# Shaping a minibinder against UbiG

The target is UbiG, a bifunctional 2-polyprenyl-6-hydroxyphenol methylase/3-demethylubiquinol 3-O-methyltransferase from an unclassified Bdellovibrio.

Target sequence: MEEEIEYQKIEQEDLPKSELYQQLAQEWYGSLTGPMAFLRLANDAQLQWVLGEIRKYIGYHAEILDVGSGAGFFSNAAAQAGHDVTGLDISRTCLKVAEMMDTTGRVKYVEGDAYRMPFPKESFDVVVAMDLFEHVSDPEKIISEMSRVLRPGGILFFRTINKNMISYFWVNKFIKWFLNNTPEKYFEYQLFRRPEEIEIWMQEFDLEVQQVRGSRPVIFQRGTWDLFSKKELCKNFRFTWCRTKSVSYTGYAKKFRDH

Starting binder: SNEEEYQQLLETLEEQAEEAREEGNEEAAELFKQLKEAVKSFAERERAKGEEGLEEPMVQYLKYAYQFSKAAIKEGDYDYAQEIVDFLQ

Here is the predicted structure of the unmutated complex.
């Protein structure tokens, strides 16, 4: 079974295909439509906090694994901040776009399965899973792998969508009007996870959740039909931190140190 | 029609405020009352900009504001519901 969407042919070192990757990069990094625009803006909103926590607890030059790195929004930004970043994703097309947008040229993009990560145990200071858990059927298994590849005392960051009435309306009613070009089943409500579930699985694998912050998109903004009438994010669209975790949440856990 | 759906939305918001009050949830009741007034204020401003009556995209947008606010209130996220009220005002 081809696990790549419609772009697996692009991975064949075909030079004409590099123009397609460039067009995708411009679209995904510049577009106001589809899930890539949403993911990019969600990443932008939390990036400074995540990098600040890494600097505080690990330092200015961490070895970071980005699980489900996608188009490289986190990985490329973290490399620009001076970290050694490896991006793991199953989509060769996403990795090629991410490589093109890596202005540092230092991110190591690896095609692989998050359920069986191709890394030795205790390889990374930091592991991140941004907007990954809502797309997988067994996040417990992925958390097990993230803990395995994370060094003792290392930090795991995550962001995902909560499971409640708000996210139900999002998926079943709002998303097709809000984001143009969103695949029919891009979000599946049954795959959404509550913070309590994440915490239980983290604890099972020697990870202690230290902080969880709420965040949400600012959908209802001054003076704009643009989000609704054009199914495009306006240029002022943003995510904001909030006191509650009812929409989405970002957090981190620390792996127990060796005795 | 769009006007009928808009008026039904206003009636629904009033009913939700009354239900919340009867359940003893004064905070939710006040939020639904404020949301009703915010929806009216938003619609009046948008009508003043155009020559047409209420357009279907605007009515649907306001219905989504209600649906998100109701879900937020049921989840106990009164801050989110207040954010939606403040925007529409």
């Amino acid at each position: 079974m081809e696990e790549e969407i419609e772009y697996q042919k692009i991975e064949q070192e075909d030079l004409p295909k590099s123009e397609l990757y460039q067009q995708l990069a411009q679209e995904w990094y510049g577009s106001l439509t589809g899930p890539m625009a949403f993911l990019r803006l969600a990443n932008d909103a939390q990036l400074q906090w995540v990098l600040g926590e890494i600097r505080k607890y690990i330092g200015y030059h961490a070895e970071i694994l980005d699980v489900g790195s996608g188009a490289g929004f986190f990985s490329n930004a973290a490399a620009q901040a001076g970290h050694d970043v490896t991006g793991l994703d199953i989509s060769r097309t996403c990795l090629k776009v991410a490589e093109m947008m890596d202005t540092t040229g230092r991110v190591k993009y690896v095609e692989g399965d998050a359920y069986r990560m191709p890394f030795p145990k205790e390889s990374f200071d930091v592991v991140v899973a941004m907007d990954l858990f809502e797309h997988v059927s067994d996040p417990e298994k992925i958390i097990s792998e993230m803990s395995r590849v994370l060094r003792p005392g290392g930090i795991l960051f995550f962001r995902t969508i909560n499971k409640n009435m708000i996210s139900y309306f999002w998926v079943n009613k709002f998303i097709k009007w809000f984001l143009n070009n969103t695949p029919e089943k891009y979000f599946e409500y049954q795959l959404f996870r509550r913070p309590e579930e994440i915490e239980i699985w983290m604890q099972e694998f020697d990870l202690e959740v230290q902080q969880v912050r709420g965040s949400r998109p600012v959908i209802f903004q001054r003076g704009t039909w643009d989000l609704f009438s054009k199914k495009e994010l306006c240029k002022n669209f943003r995510f904001t931190w909030c006191r509650t975790k009812s929409v989405s949440y970002t957090g981190y856990a620390k792996k127990f140190r060796d005795h | 029609s769009n006007e009928e759906e808009y008026q039904q939305l206003l009636e629904t918001l009033e009913e939700q405020a009354e239900e919340a009050r009867e359940e003893g949830n004064e905070e939710a009741a006040e939020l639904f009352k404020q949301l009703k007034e915010a929806v009216k204020s938003f619609a009046e401003r948008e009508r003043a900009k155009g020559e047409e009556g209420l357009e279907e995209p605007m009515v649907q947008y306001l219905k989504y504001a209600y649906q998100f606010s109701k879900a937020a209130i049921k989840e106990g996220d009164y801050d989110y519901a207040q954010e939606i009220v403040d925007f529409l005002q």

The target site combines two helical stretches rich in aromatics, around Phe174 and Trp225, with Arg216 on a strand and loops carrying Phe220 and Thr244. The 89-residue binder meets it mainly with its third and fourth helices. Residues numbered below 90 here are the binder's, and those above 160 are the target's.

All structures and binding outcomes are computed estimates, and none has been measured. Each round mutates the current lead, the best design so far, and is compared with it.

## Round 1: Glu75→Asp

Glu75, on helix 3, touches the target's Asn164 and Ile166 and hydrogen-bonds to the Met165 backbone. Is complex formation favoured or disfavoured by Glu75→Asp?

Favoured, the prediction says, and this variant becomes the current lead. Asp75 hydrogen-bonds to the backbones of both Met165 and Ile166, so the shorter side chain probably positions its carboxylate better.

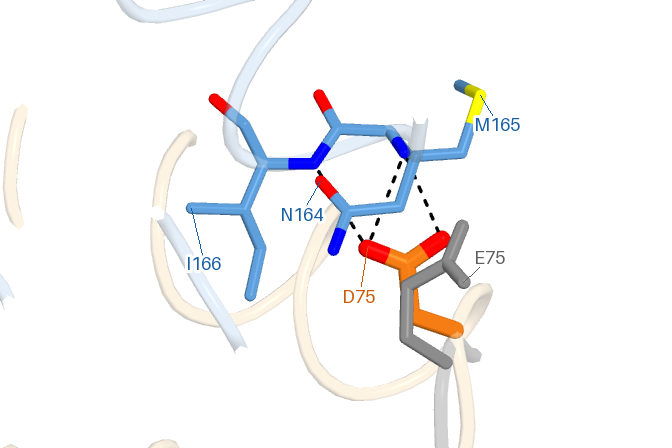
Glu75→Asp beside Asn164, Met165 and Ile166, with the old side chain gray, the new one orange and target residues blue. These views use one predicted model apiece and draw its polar contacts as dashes; the text goes by what most predictions agree on, which may be fewer bonds.

## Round 2: Tyr61→Gln + Lys74→Glu

On helix 3, Tyr61 lies against Phe220, Trp225 and Phe228 and hydrogen-bonds to Thr224 and the Ile219 backbone. Lys74 touches Met165. How does this pair affect recognition of the target?

Predicted recognition suffers badly, and no reliable pose emerges. Removing a ring from among three target aromatics is the likelier cause, though the charge reversal may contribute.

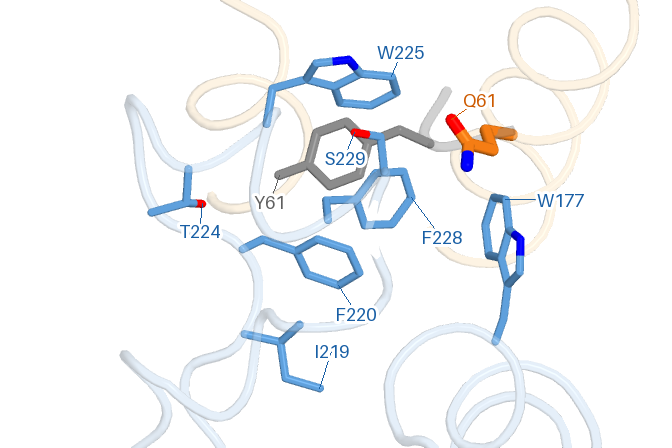
Tyr61→Gln with the target's Phe220, Trp225 and Phe228.

## Round 3: Gln16→Leu + Tyr64→Leu

Gln16, on helix 1, has no lasting target contact, while Tyr64, on helix 3, meets Phe169, Phe174 and Phe228. Which way does affinity move?

Downward, in the model. The binder shifts, and Leu64 touches Phe169, Trp170, Phe174, Ile219 and Phe220. Leu16 still makes no steady contact. The new pose may fit less well, but neither mutation can be singled out.

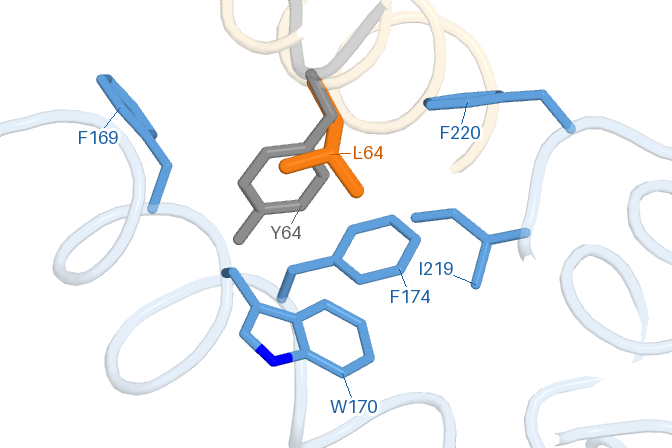
Tyr64→Leu near Phe169, Phe174 and Phe220, with the old binder laid onto the new pose.

## Round 4: Thr12→Lys + Gln60→Lys + Ala65→Gly

Thr12, on helix 1, has no regular target partner. On helix 3, Gln60 rests on Phe228 and Ala65 on Phe220. Do these mutations tighten or loosen the modelled complex?

They loosen it greatly. Lys12 stays clear, Lys60 reaches Trp177, and Gly65 hardly meets Phe220. Glycine is a plausible culprit, since it removes a packing methyl group and tends to destabilise helices.

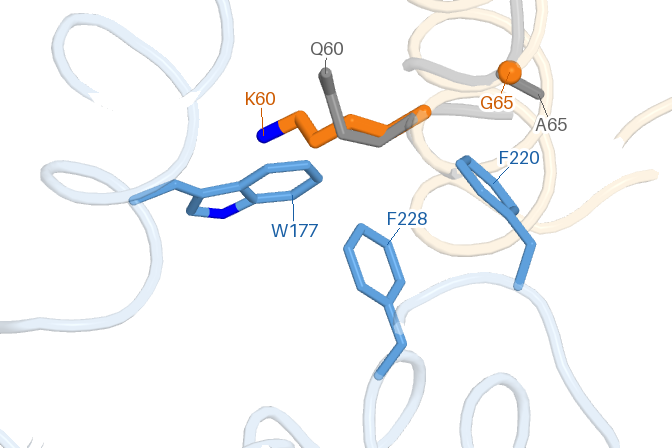
Gln60→Lys and Ala65→Gly with Trp177, Phe220 and Phe228.

## Round 5: Glu83→Trp

Glu83, on helix 4, forms a salt bridge with the target's Arg216. Judge the tryptophan variant: does binding drop?

Yes, predicted binding drops steeply, and the binder cannot be placed with confidence. A bulky neutral ring cannot supply the charge pairing, which probably explains the loss.

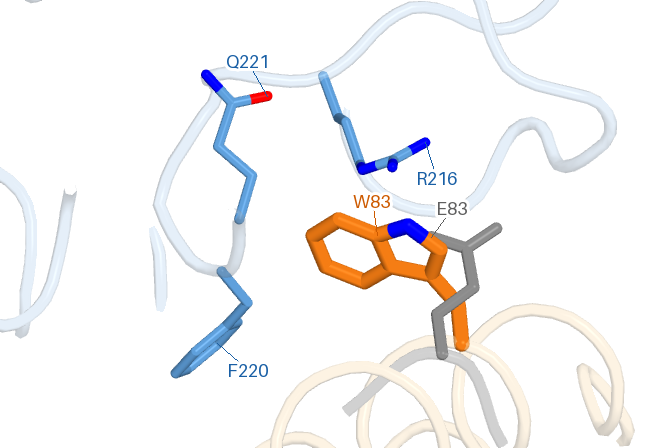
Glu83→Trp near Arg216, Phe220 and Gln221.

## Round 6: Tyr61→Lys + Lys74→Val + Phe87→Lys

Tyr61 sits among the target's aromatics, Lys74 touches Met165, and Phe87, on helix 4, lies against Phe220 and Gln221. Does this trio favour or disfavour the complex?

It is strongly disfavoured in the prediction, with no dependable pose. Trading two rings beside Phe220 for charged chains probably costs hydrophobic packing, although their separate effects are unknown.

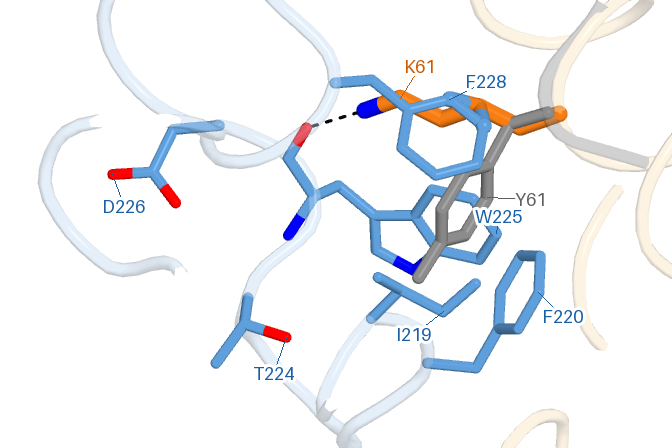
Tyr61→Lys with Phe220, Thr224, Trp225 and Phe228.

## Round 7: Asp75→Asn + Phe87→Ile

Asp75 bonds to the Met165 and Ile166 backbones, and Phe87 covers Phe220 and Gln221. What happens to recognition?

It is predicted to suffer severely, again without a trustworthy pose. Asparagine may be a weaker hydrogen-bond acceptor here, or branched isoleucine a poor substitute for a flat ring.

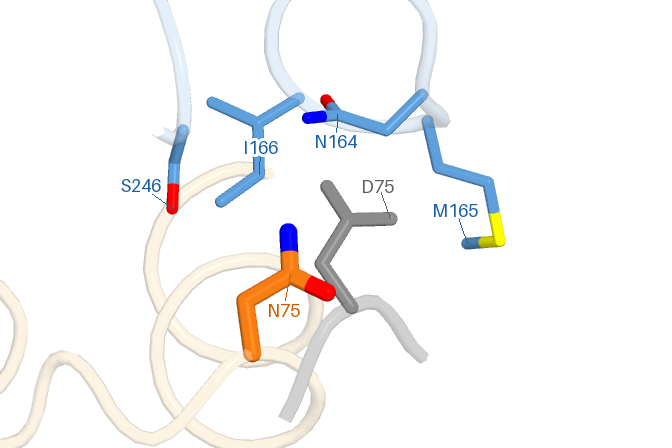
Asp75→Asn beside Asn164, Met165 and Ile166.

## Round 8: Tyr80→His

Tyr80, on helix 4, leans on the target's Arg216. Where does affinity go with histidine there?

Computed affinity falls a long way. The pose is too uncertain for contacts to explain why, but histidine is evidently no stand-in for tyrosine in this model.

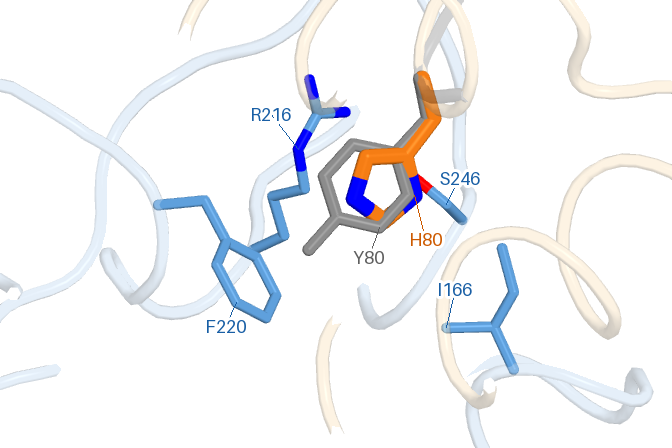
Tyr80→His near Ile166, Arg216 and Phe220, with the variant laid onto the earlier pose.

## Round 9: Pro57→Ala + Tyr64→Leu + Phe87→His

Pro57, on helix 3, touches Trp225. Tyr64 meets Phe169, Phe174 and Phe228, and Phe87 meets Phe220 and Gln221. Is the modelled complex tighter or looser?

Tighter, and all three mutations enter the current lead. Ala57 and His87 keep their predecessors' partners, while Leu64 lies against Phe174, Trp177 and Phe220. Alanine may steady the helix, but the credit cannot be divided. Leu64 also appears in round 3, so its effect seems to depend on its company.

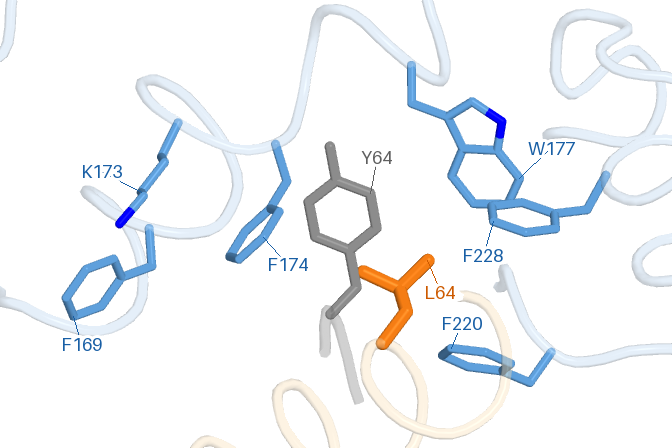
Tyr64→Leu among Phe174, Trp177 and Phe220.

## Round 10: Gln60→Lys + Tyr80→Gln

Gln60 rests on Phe228, and Tyr80 on Arg216. Judge this variant: does binding drop?

No, predicted binding climbs, making this the current lead. Both new residues keep those partners, and Tyr61 gains a hydrogen bond to the Trp225 backbone, hinting at a small adjustment in fit. Position 80 apparently needs no ring, and Lys60 now looks a less likely cause of the loss in round 4.

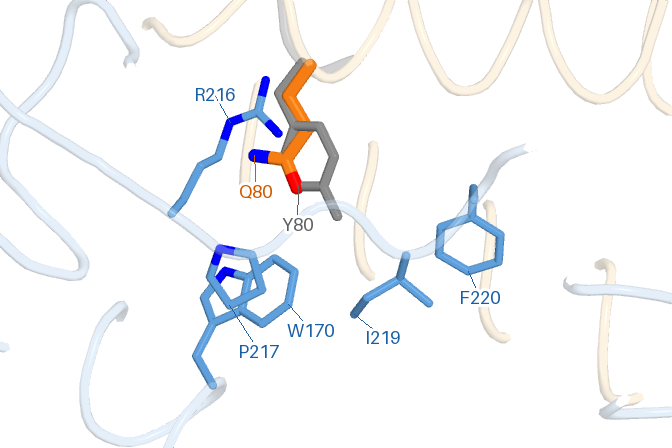
Tyr80→Gln near Trp170, Arg216 and Phe220.

## Round 11: Asp75→Gly + Glu83→Gln

In the current lead, Asp75 touches Ile166 and hydrogen-bonds to Thr244 and Ser246, while Glu83 pairs with Arg216. Is complex formation favoured or disfavoured?

Heavily disfavoured, by prediction. Gly75 only grazes its neighbours, and Gln83 bonds to the Phe220 backbone instead of pairing with Arg216. Two polar anchors go at once, and either loss could matter.

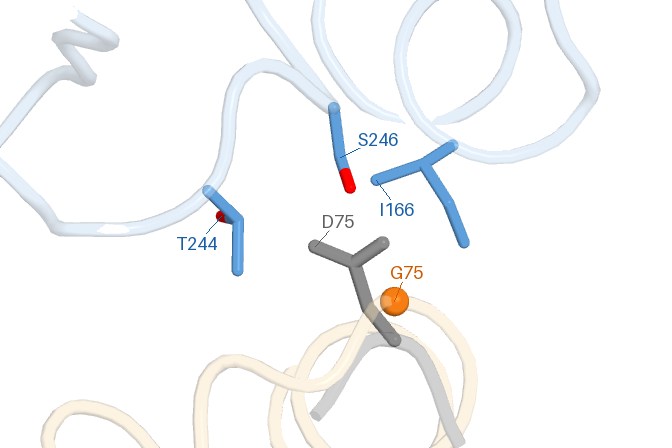
Asp75→Gly with Ile166, Thr244 and Ser246.

## Round 12: Ala57→Gln + Gln80→His + His87→Glu

Ala57 touches Trp225 and Gln80 touches Arg216. His87 lies against Phe220 and Gln221, bonding to the latter's backbone. How does recognition respond?

It worsens sharply in the model. Gln57 adds Ser229, His80 adds Trp170, and Glu87 moves its bond to the Arg222 backbone, while Tyr61 loses its bond to Trp225. Round 8 makes His80 a suspect, though it is not isolated here.

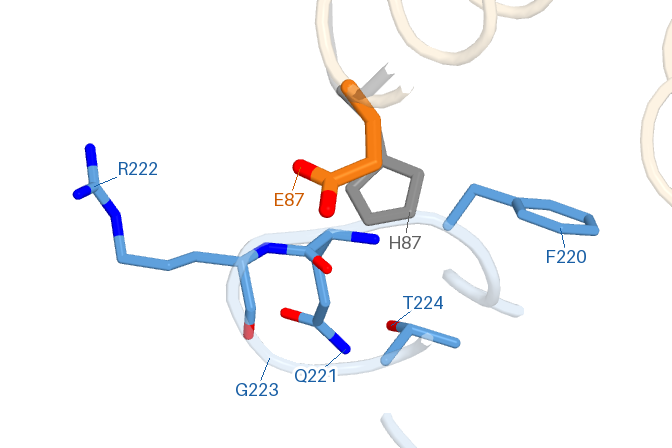
His87→Glu beside Phe220, Gln221 and Arg222.

## Round 13: Ala65→Met + Gln67→Arg + Gln80→Trp

Ala65 sits on Phe220, Gln67 on the same helix brushes Phe174, and Gln80 meets Arg216. Which direction does affinity take?

Far downward, as computed. Met65 keeps Phe220, Arg67 reaches Phe169, and Trp80 spreads over Ile166, Arg216, Phe220, Ser246 and Val247. Yet Tyr61 loses Phe220 and its Trp225 bond, and the binder's Phe68 loses Phe174. The added bulk may displace better contacts than it makes.

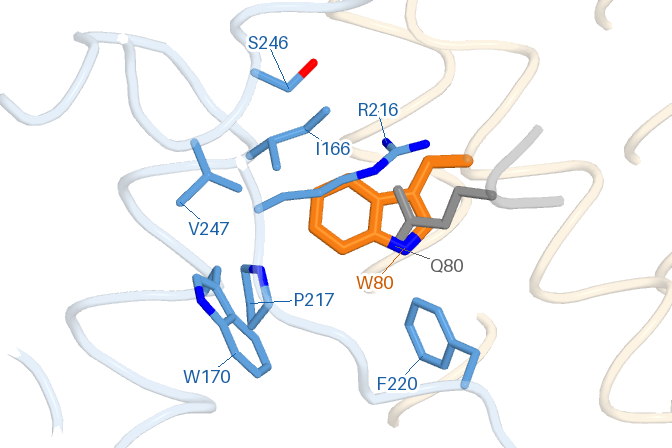
Gln80→Trp among Ile166, Arg216, Phe220, Ser246 and Val247.

## Round 14: Lys63→Ile + Ala65→Gly

Lys63, on helix 3, makes no steady target contact, and Ala65 touches Phe220. Does this pair tighten or loosen the modelled complex?

It loosens it considerably. Ile63 finds no partner, Gly65 scarcely reaches Phe220, and the binder shifts, parting Lys60 from Phe228 and Phe68 from Phe174. The echo of round 4 points toward glycine, without proving it responsible.

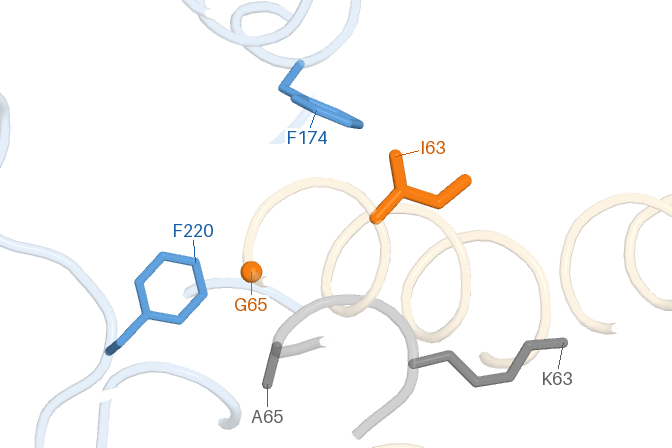
Lys63→Ile and Ala65→Gly with Phe174 and Phe220.

## Round 15: Lys74→Phe

Lys74 now only grazes the target's Met165. Judge the phenylalanine variant: does binding drop?

No, predicted binding holds about steady, and the current lead stays. Phe74 merely brushes Ile166. This position seems peripheral, which strengthens the suspicion that losing Tyr61 mattered more in rounds 2 and 6.

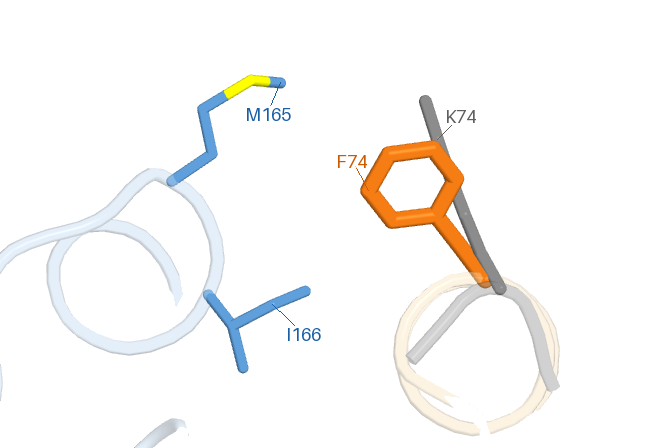
Lys74→Phe near Met165 and Ile166.

## Round 16: Ala65→Leu

Ala65 presents its methyl group to Phe220. Does leucine favour or disfavour the complex?

The prediction disfavours it. Leu65 still touches Phe220, but Tyr61 loses its bond to the Trp225 backbone, as it does in the variant containing Met65. A larger side chain probably nudges the helix out of position.

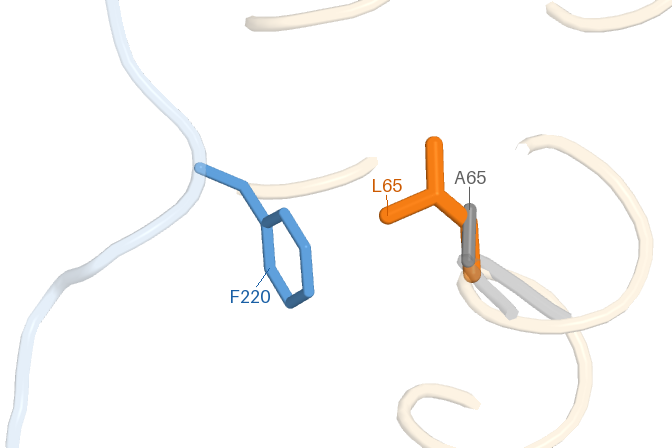
Ala65→Leu against Phe220.

## What this target wants

The best design comes from round 10 and carries Pro57→Ala + Gln60→Lys + Tyr64→Leu + Glu75→Asp + Tyr80→Gln + Phe87→His. It has a confidently modelled interface and is predicted to bind far better than the start.

Final binder: SNEEEYQQLLETLEEQAEEAREEGNEEAAELFKQLKEAVKSFAERERAKGEEGLEEAMVKYLKLAYQFSKAAIKDGDYDQAQEIVDHLQ

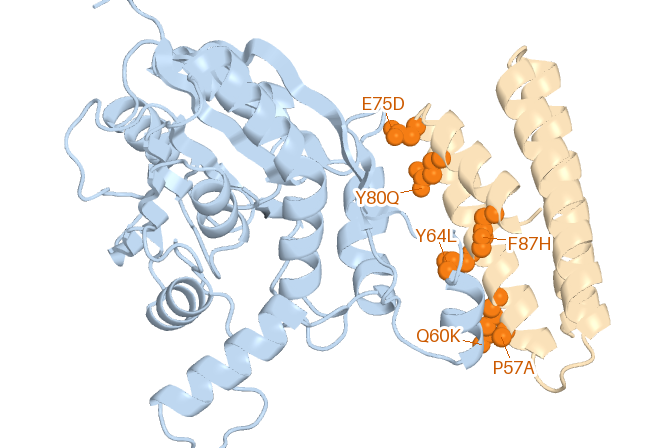
The final complex, with the target pale blue, the binder pale orange and side chains that differ from the start as orange spheres.

The predictions favour a hydrophobic helix 3 against the target's aromatics. Tyr61 fits among Phe220, Trp225 and Phe228, Leu64 meets Phe174 and Phe228, and Phe68 spans Phe169, Trp170, Phe174 and Phe220. Phe42, Ala57 and Met58 help cover Trp225. Phe68, Phe42 and Met58 are never mutated, so their importance rests on contacts alone. At position 65, alanine outperforms every smaller or larger residue tried.

Around this core, the predictions favour acidic anchors: a short Asp75 by Thr244 and Ser246, and Glu83 paired with Arg216, which Asp77 also engages. Glutamine suits position 80, the leads keep a flat ring at 87, and position 74 tolerates phenylalanine.

The models argue against replacing Tyr61, removing the charge at 75 or 83, putting glycine or bulk at 65, and placing histidine at 80. Several of these warnings rest on combined mutations. Above all, extra contacts do not ensure better predicted binding when the aromatic core is disturbed along the way.